Student: The target is the chromosome-partitioning ATPase Soj.

Target sequence: MKVLAILSQKGGVGKTTLATCLAVAAEQAGKEAAIIDLDPQATASFWKDVRQLDTPAVASIQPVRLAAMLKACADAGTDLVVIDGAAVARDVAYEAARHADFILVPTKTAVFDTMSMTHTLDVVRQLDRDFAVVLTFVPPQGQETGDAMKAVEELGAAVCPVTIGNRKAFFRAQAAGQAVQEFEPNGPAAAEIKRLYEYTAIRLYDEVEAA

Starting minibinder: GREERLRLAEELVRRIEALDPEESMFEIAEEVQPLLYRFFRELSDGDEAADAERRRLIIEAIEEIADLIDSGESSPRAFRRVVARAARRAAEVR

Folding the sequences together gives this model.
């Protein structure tokens, strides 16, 4: 079983969007996936409540229960657990990160905050975890994306070469209880998730997984 | 009760009004959606019929916001009107 954690200090950066889309991408690749939702807003659990499919499994839990839930997932034959991590507390981010095989750190370009990112990076580096920053809700034009990538690199952090655009398809898919690649399978948002999953699979499994 | 549910609706409206009006419509929509989900959770009382109706109203508001984005609407006031109406209706369920 592999564990992917999605961590950020800020809300509104697309953590639940990435968690749901990447868990579905793993299942489309023939993996059994589950989502563990540590967000007190339980946004992934709401997504599951409106979803018309039984998979991926979603559990909303308190961080103290994380180790036991991961063991239960492993015993049930889960291949990938996606932790929808903390937008809120450093201790929650630490607990998620210490179980992760790979960590994605989503960050918006428009309101890039080096101080907020530094807190998340400190947790990840303290635990010596494999991670990458992913730029989310990237505007279609401007220098903000390039400036944000440079600032991440100046912090000594790995930056994912895949960006997640500011696309209404993500918003509409989430409202329908779908991953964006289920909602618009041939759209640019689906293509971005496919590339992000391929990048993530290399970091988790040392190769691109084939369905 | 109903008064507590209306208080939660007013808090949601205040938080939406505190968003930076110079943000893009996509950034505003992305920040509003989690607030609507939180609002639904805070209203939930375990009554199946009431919670189903509240969920339906919140989903309608999310889809209405998506339609405003599709139409090129950029007014934070338009978003606020959609959310305020949905929040009041959801708070009055029962």
């Amino acid at each position: 079983m592999k564990v992917l954690a999605i961590l950020s200090q800020k809300g509104g950066v697309g953590k639940t969007t990435l968690a749901t889309c990447l868990a579905v991408a793993a299942e489309q690749a023939g993996k059994e996936a589950a989502i563990i939702d540590l967000d007190p807003q339980a946004t992934a659990s709401f997504w599951k409540d409106v979803r018309q499919l039984d998979t991926p499994a979603v559990a909303s839990i308190q961080p103290v229960r994380l180790a036991a839930m991961l063991k239960a997932c492993a015993d049930a034959g889960t291949d990938l657990v996606v932790i929808d991590g903390a937008a809120v507390a450093r201790d929650v981010a630490y607990e998620a990160a210490r179980h992760a095989d790979f960590i994605l750190v989503p960050t918006k370009t428009a309101v890039f905050d080096t101080m907020s990112m530094t807190h998340t990076l400190d947790v990840v580096r303290q635990l010596d975890r494999d991670f990458a920053v992913v730029l989310t809700f990237v505007p279609p034009q401007g220098q903000e994306t390039g400036d944000a990538m440079k600032a991440v690199e100046e912090l000594g952090a790995a930056v994912c070469p895949v960006t997640i655009g500011n696309r209404k398809a993500f918003f509409r898919a989430q409202a329908a209880g779908q991953a964006v690649q289920e909602f618009e399978p041939n759209g640019p948002a689906a293509a971005e998730i496919k590339r992000l999953y391929e990048y993530t699979a290399i970091r988790l499994y040392d190769e691109v997984e084939a369905a | 009760g109903r008064e507590e549910r209306l208080r939660l609706a007013e808090e949601l409206v205040r938080r939406i009004e505190a968003l930076d009006p110079e943000e893009s419509m996509f950034e505003i929509a992305e920040e509003v959606q989690p607030l609507l989900y939180r609002f639904f959770r805070e209203l939930s009382d375990g009554d199946e019929a009431a919670d189903a109706e509240r969920r339906r109203l919140i989903i309608e508001a999310i889809e209405e916001i998506a339609d405003l984005i599709d139409s090129g609407e950029s007014s934070p006031r338009a978003f606020r009107r959609v959310v305020a109406r949905a929040a009041r209706r959801a708070a009055e369920v029962r």

All structures and binding effects here are computed predictions, with no laboratory measurement behind them.

Can I order the binder variant Phe26→Ile + Pro34→Ser + Ile59→Ala without worrying about losing binding?

Tutor: The starting design has no reliable placement on Soj, so its contacts are unknown. But yes, predicted binding improves greatly. In binder helix 2, Ile26 rests against the target's Asn166, Arg167 and Lys168, while Ser34 just grazes its Gln41 and Thr43. Ala59, in helix 3, makes no consistent contact. Removing proline may steady helix 2, though no single substitution can take the credit. All three carry forward.

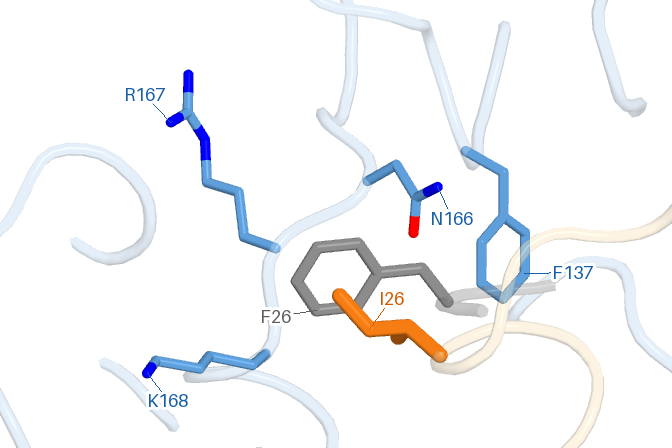
Phe26→Ile, with the old side chain gray, the new one orange, and target Phe137, Asn166, Arg167 and Lys168 blue. In every panel, a dashed line is a polar contact in that particular model; only those that persist from model to model count as bonds in the text.

Student: Binder Ile62, in helix 3, touches target Phe171 and Ala175. Hypothetically, would Ile62→Val make binding worse or better?

Tutor: Neither, by prediction. Valine reaches the same partners, suggesting that isoleucine's extra carbon adds little here. Ile62 stays.

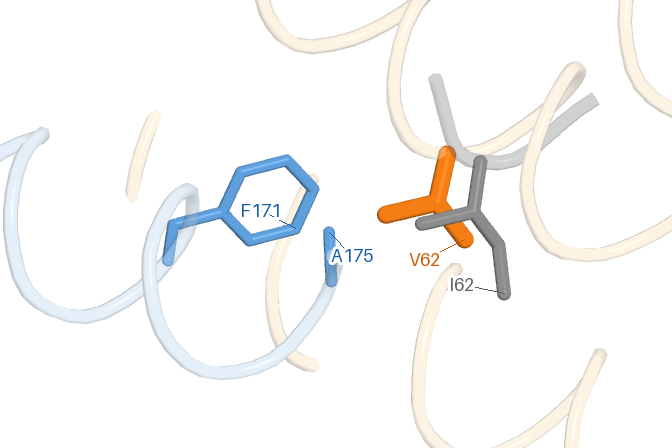
Ile62→Val beside target Phe171 and Ala175.

Student: Farther along that helix, Ile69 lies against target Lys168 and Phe171. What happens to binding in the Ile69→Ala variant?

Tutor: It is predicted to go down. Alanine only brushes Lys168 and misses Phe171, so it is probably too short. Binder Glu23 also loses its salt bridge to target Lys108, and binder Ile65 its contact with Phe171. Ile69 stays.

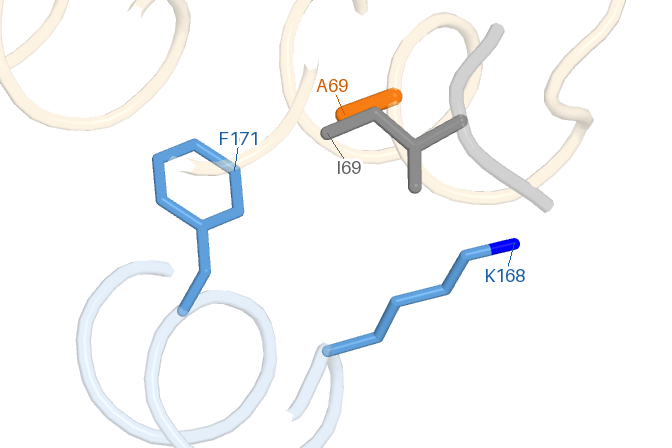
Ile69→Ala beside target Lys168 and Phe171.

Student: Binder Arg41, in helix 2, touches target Ala42. Is Arg41→His predicted to improve on the best design so far?

Tutor: No, they are roughly equal. Histidine also meets Ala42, so this contact apparently doesn't require arginine's length or charge. The substitution is not kept.

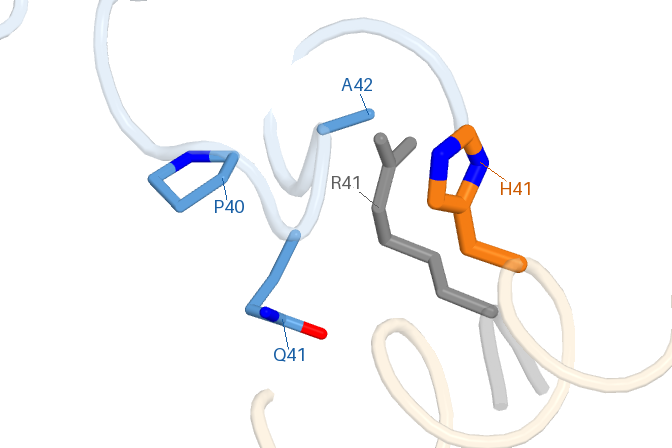
Arg41→His near target Pro40, Gln41 and Ala42.

Student: Binder Ile26 sits against target Asn166, Arg167 and Lys168. Is Ile26→Leu an upgrade or a downgrade?

Tutor: Neither; the model shows a sideways move. Leucine keeps those contacts, although binder Asp70 loses its salt bridge to Lys168. Either branched hydrocarbon seems to fit along these polar residues' carbon atoms. Ile26 remains.

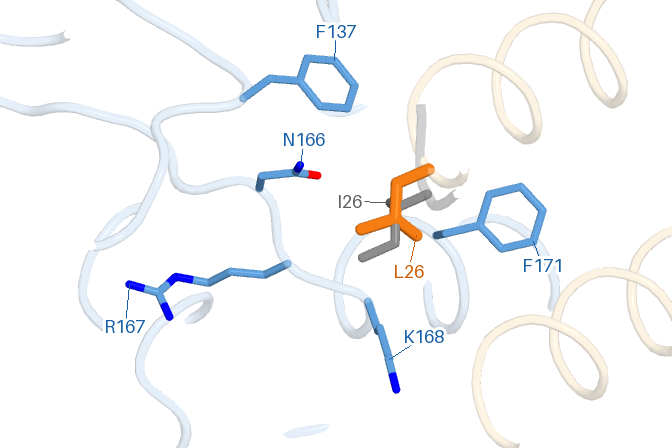
Ile26→Leu among target Phe137, Asn166, Arg167, Lys168 and Phe171.

Student: Binder Glu30, in helix 2, leans on target Phe137. Can I order Glu30→Phe without risking binding?

Tutor: Yes, binding is expected to improve. The ring contacts target Phe137, Phe170 and Phe171, an aromatic cluster that probably suits it better than a charged carboxylate. Binder Gln33 gains a hydrogen bond to target Gln174, while binder Asp70 loses its salt bridge to target Lys168. Phe30 carries forward.

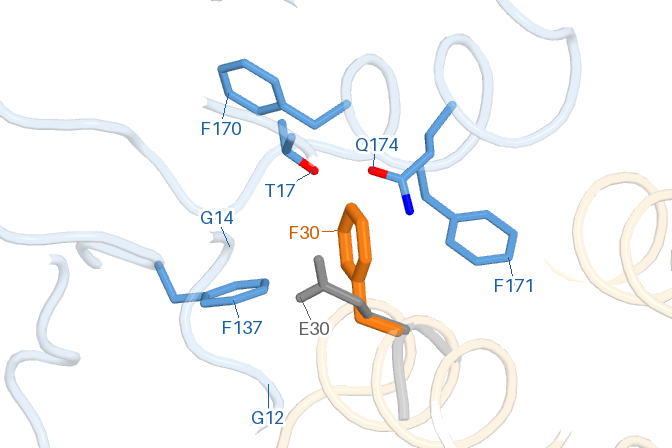
Glu30→Phe with target Thr17, Phe137, Phe170, Phe171 and Gln174.

Student: Besides bonding to target Gln174, binder Gln33 touches target Phe171. Would Gln33→Ala make binding worse or better?

Tutor: Better, according to the prediction. Alanine gives up Gln174 but still touches Phe171. A small, helix-favoring residue may fit this spot more comfortably, outweighing the lost hydrogen bond. Ala33 is kept.

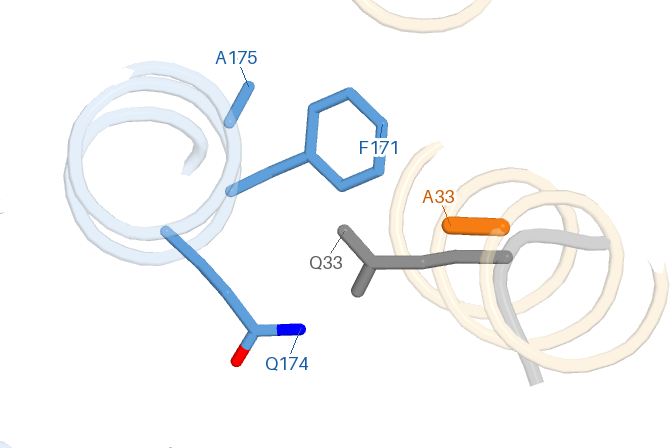
Gln33→Ala beside target Phe171, Gln174 and Ala175.

Student: Binder Phe30 meets target Phe137, Phe170 and Phe171. What happens to binding with Phe30→Ala?

Tutor: Predicted binding falls sharply, and the binder can no longer be placed with confidence. A methyl group presumably cannot cover the aromatic cluster as the ring does. Phe30 stays.

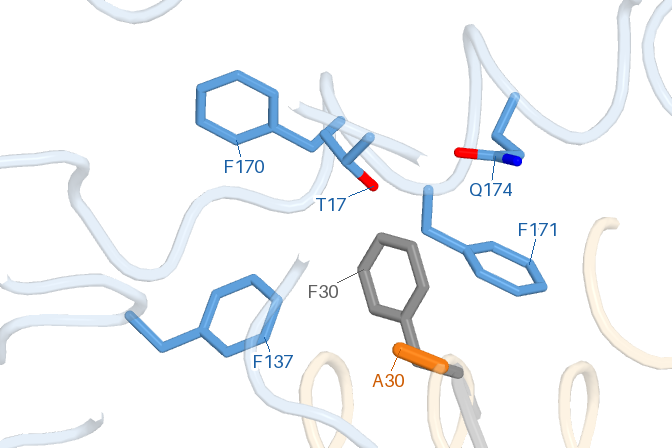
Phe30→Ala with target Thr17, Phe137, Phe170, Phe171 and Gln174.

Student: Binder Ala33 touches only target Phe171. Is Ala33→Leu predicted to be an improvement on the best design so far?

Tutor: No, a large step backward. Leucine reaches target Gln174 and Ala175 as well, and binder Glu27 and Asp70 gain contacts. However, binder Ser24 loses its hydrogen bond to target Asn166, and binder Arg41 and Arg55 lose contact with target Gln41 and Phe46, respectively. Since alanine also beats glutamine, bulk here probably shifts the whole binder. Ala33 remains.

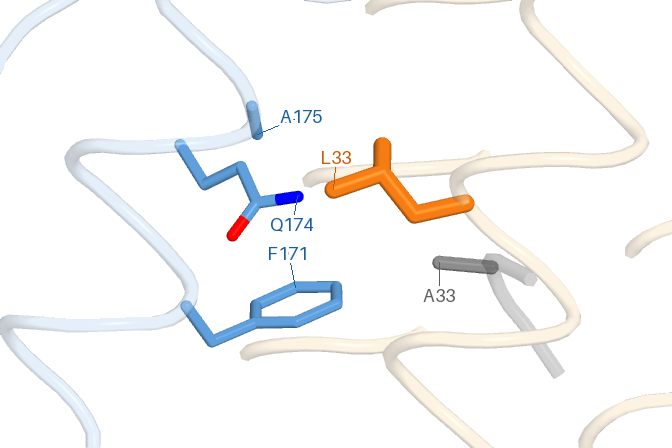
Ala33→Leu beside target Phe171, Gln174 and Ala175.

Student: Binder Ile69 rests on target Lys168 and Phe171. Is Ile69→Leu an upgrade or a downgrade?

Tutor: A predicted upgrade. Leucine keeps the Phe171 contact, and its backbone forms a hydrogen bond to Lys168. It supplies the bulk alanine lacks, and branching farther from the backbone than isoleucine may let the helix settle better. Leu69 carries forward.

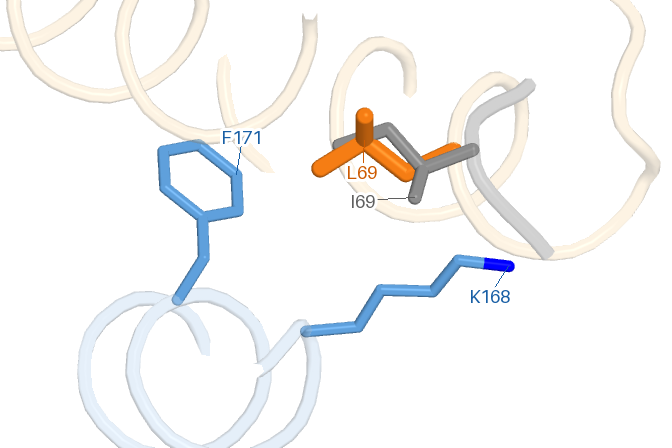
Ile69→Leu beside target Lys168 and Phe171.

Student: Binder Ile26 still lies along target Asn166, Arg167 and Lys168. Can I order Ile26→Lys without worrying about binding?

Tutor: No, computed binding drops steeply. Lysine keeps those neighbors and adds a hydrogen bond to Asn166's backbone. Elsewhere, binder Phe30 reaches target Gln174, and Lys168 regains its salt bridge with binder Asp70 but loses its bond to binder Leu69. Placing a positive charge beside Arg167 and Lys168 probably costs more than the new contacts repay. Ile26 stays.

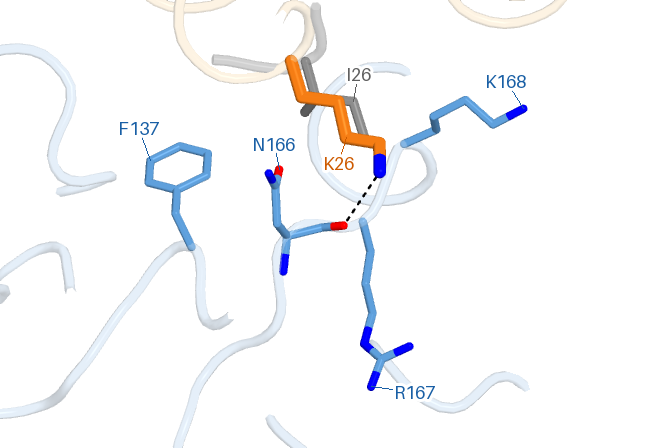
Ile26→Lys among target Phe137, Asn166, Arg167 and Lys168.

Student: Binder Ala29 touches target Phe171, binder Tyr37 touches target Thr43 and Phe46, and binder Ile62 touches target Phe171 and Ala175. Would Ala29→Asp + Tyr37→Lys + Ile62→Val make binding worse or better?

Tutor: Far worse in the model, which finds no dependable bound arrangement. Valine alone is about neutral in an earlier design, so suspicion falls on the new charges facing hydrophobic rings, though their effects can't be separated. None is kept.

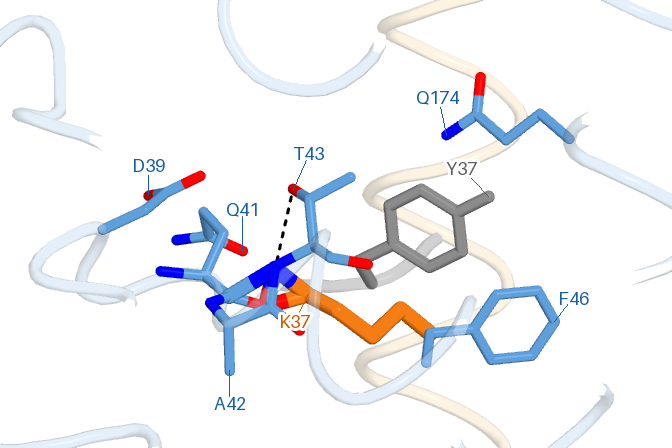
Tyr37→Lys near target Asp39, Gln41, Ala42, Thr43, Phe46 and Gln174.

Student: Binder Arg55, in helix 3, lies against target Phe46 and forms a salt bridge with target Asp49. What happens to binding with Arg55→Met?

Tutor: It is expected to go down. Methionine touches both residues but cannot pair with Asp49's charge, a likely reason for the decline. Binder Ile62 also loses target Phe171, and binder Glu63 its salt bridge to target Arg172. Arg55 remains.

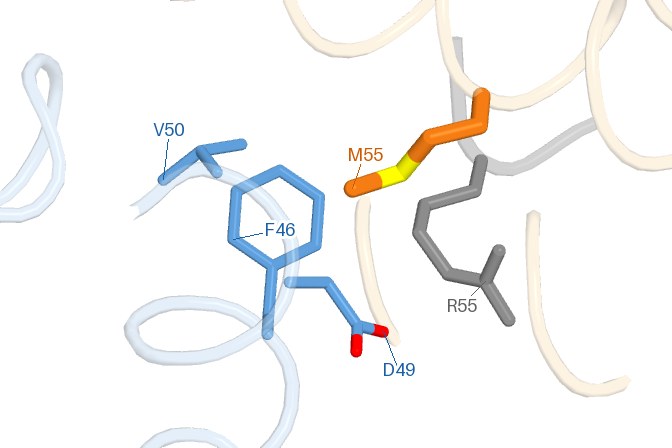
Arg55→Met beside target Phe46, Asp49 and Val50.

Student: Binder Ala66 touches target Phe171 and Arg172, with a backbone hydrogen bond to the latter. Binder Ile26 meets target Asn166 through Lys168, and binder Tyr37 meets target Thr43 and Phe46. Is Ile26→Asp + Tyr37→Asn + Ala66→His predicted to improve on the best design so far?

Tutor: No, it is a major step backward, leaving no trustworthy complex to inspect. Aspartate and asparagine remove hydrophobic surface, and histidine may crowd a close approach, but any of them could be responsible. All are discarded.

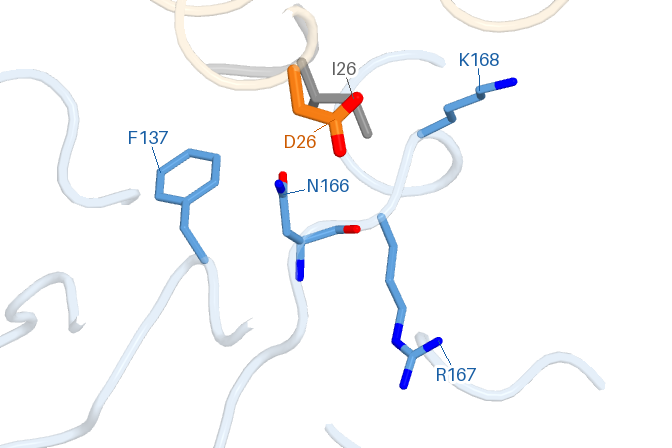
Ile26→Asp, overlaid on the earlier design's pose, with target Phe137, Asn166, Arg167 and Lys168.

Student: Binder Ile58, in helix 3, contacts target Phe46. Is Ile58→Leu an upgrade or a downgrade?

Tutor: A downgrade in predicted binding. Leucine finds no lasting contact with the target. Binder Phe40 and Arg55 also slip off Phe46, and Arg55 no longer lies against target Asp49. The two side chains are the same size, so isoleucine's shape probably supports this patch. Ile58 stays.

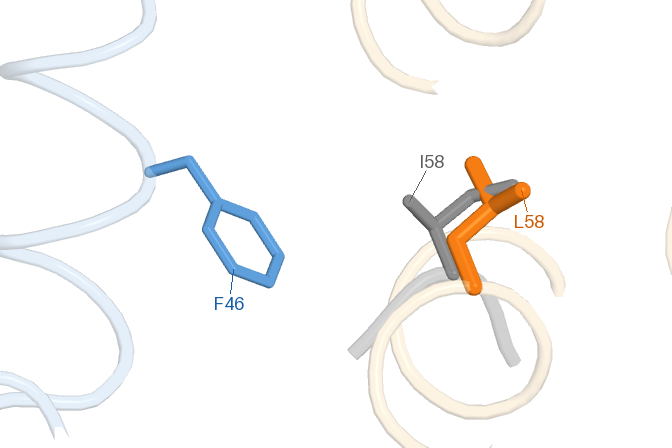
Ile58→Leu beside target Phe46.

Student: Binder Tyr37, in helix 2, rests on target Thr43 and Phe46. Can I order Tyr37→Ile without fear of losing binding?

Tutor: Yes, modelled binding improves. Isoleucine keeps both contacts, and binder Arg41 gains a hydrogen bond to target Ala42's backbone. Binder Ile62 now reaches Phe46, while binder Glu63 trades its salt bridge with target Arg172 for contact with target Ala175. A more compact hydrophobic residue may let both helices sit closer. Ile37 is kept.

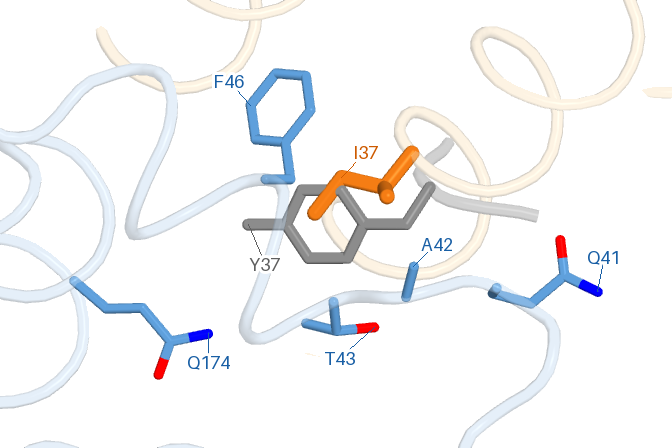
Tyr37→Ile near target Gln41, Ala42, Thr43, Phe46 and Gln174.

Student: Which design is best overall?

Tutor: The one carrying Phe26→Ile + Glu30→Phe + Gln33→Ala + Pro34→Ser + Tyr37→Ile + Ile59→Ala + Ile69→Leu. It is predicted to bind far better than the starting design, with a confidently modelled interface.

Its sequence: GREERLRLAEELVRRIEALDPEESMIEIAFEVASLLIRFFRELSDGDEAADAERRRLIAEAIEEIADLLDSGESSPRAFRRVVARAARRAAEVR

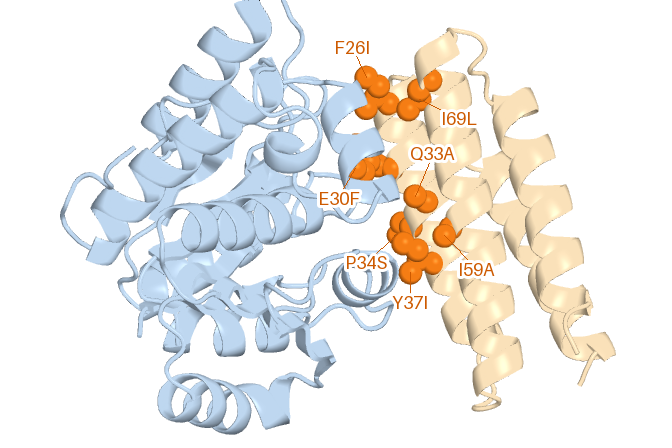
The final complex, with the target pale blue, the binder pale orange, and side chains that differ from the start as orange spheres.

Student: What does this target want from a binder?

Tutor: The predictions favor hydrophobic coverage of two target patches by binder helices 2 and 3. Around target Phe137, Phe170 and Phe171, they favor a binder with an aromatic ring at 30, leucine at 69, a small residue at 33, and isoleucine or valine at 62. Binder Ala29, Ile65 and Ala66 complete the surface against Phe171, and nearby position 26 accepts isoleucine or leucine. At target Phe46, they favor binder isoleucines at 37 and 58, with arginine at 55 beside target Asp49.

Polar contacts border these patches: binder Glu23 and Glu27 pair with target Lys108, and binder Asp67 and Asp70 with target Arg172, though no variant tests them directly.

The predictions argue against lysine at 26, bulk at 33, shrinking 30 or 69 to alanine and, less certainly, polar or charged replacements at 29, 37 and 66. They also favor choosing between leucine and isoleucine site by site, since the same swap helps at 69, hurts at 58 and changes little at 26.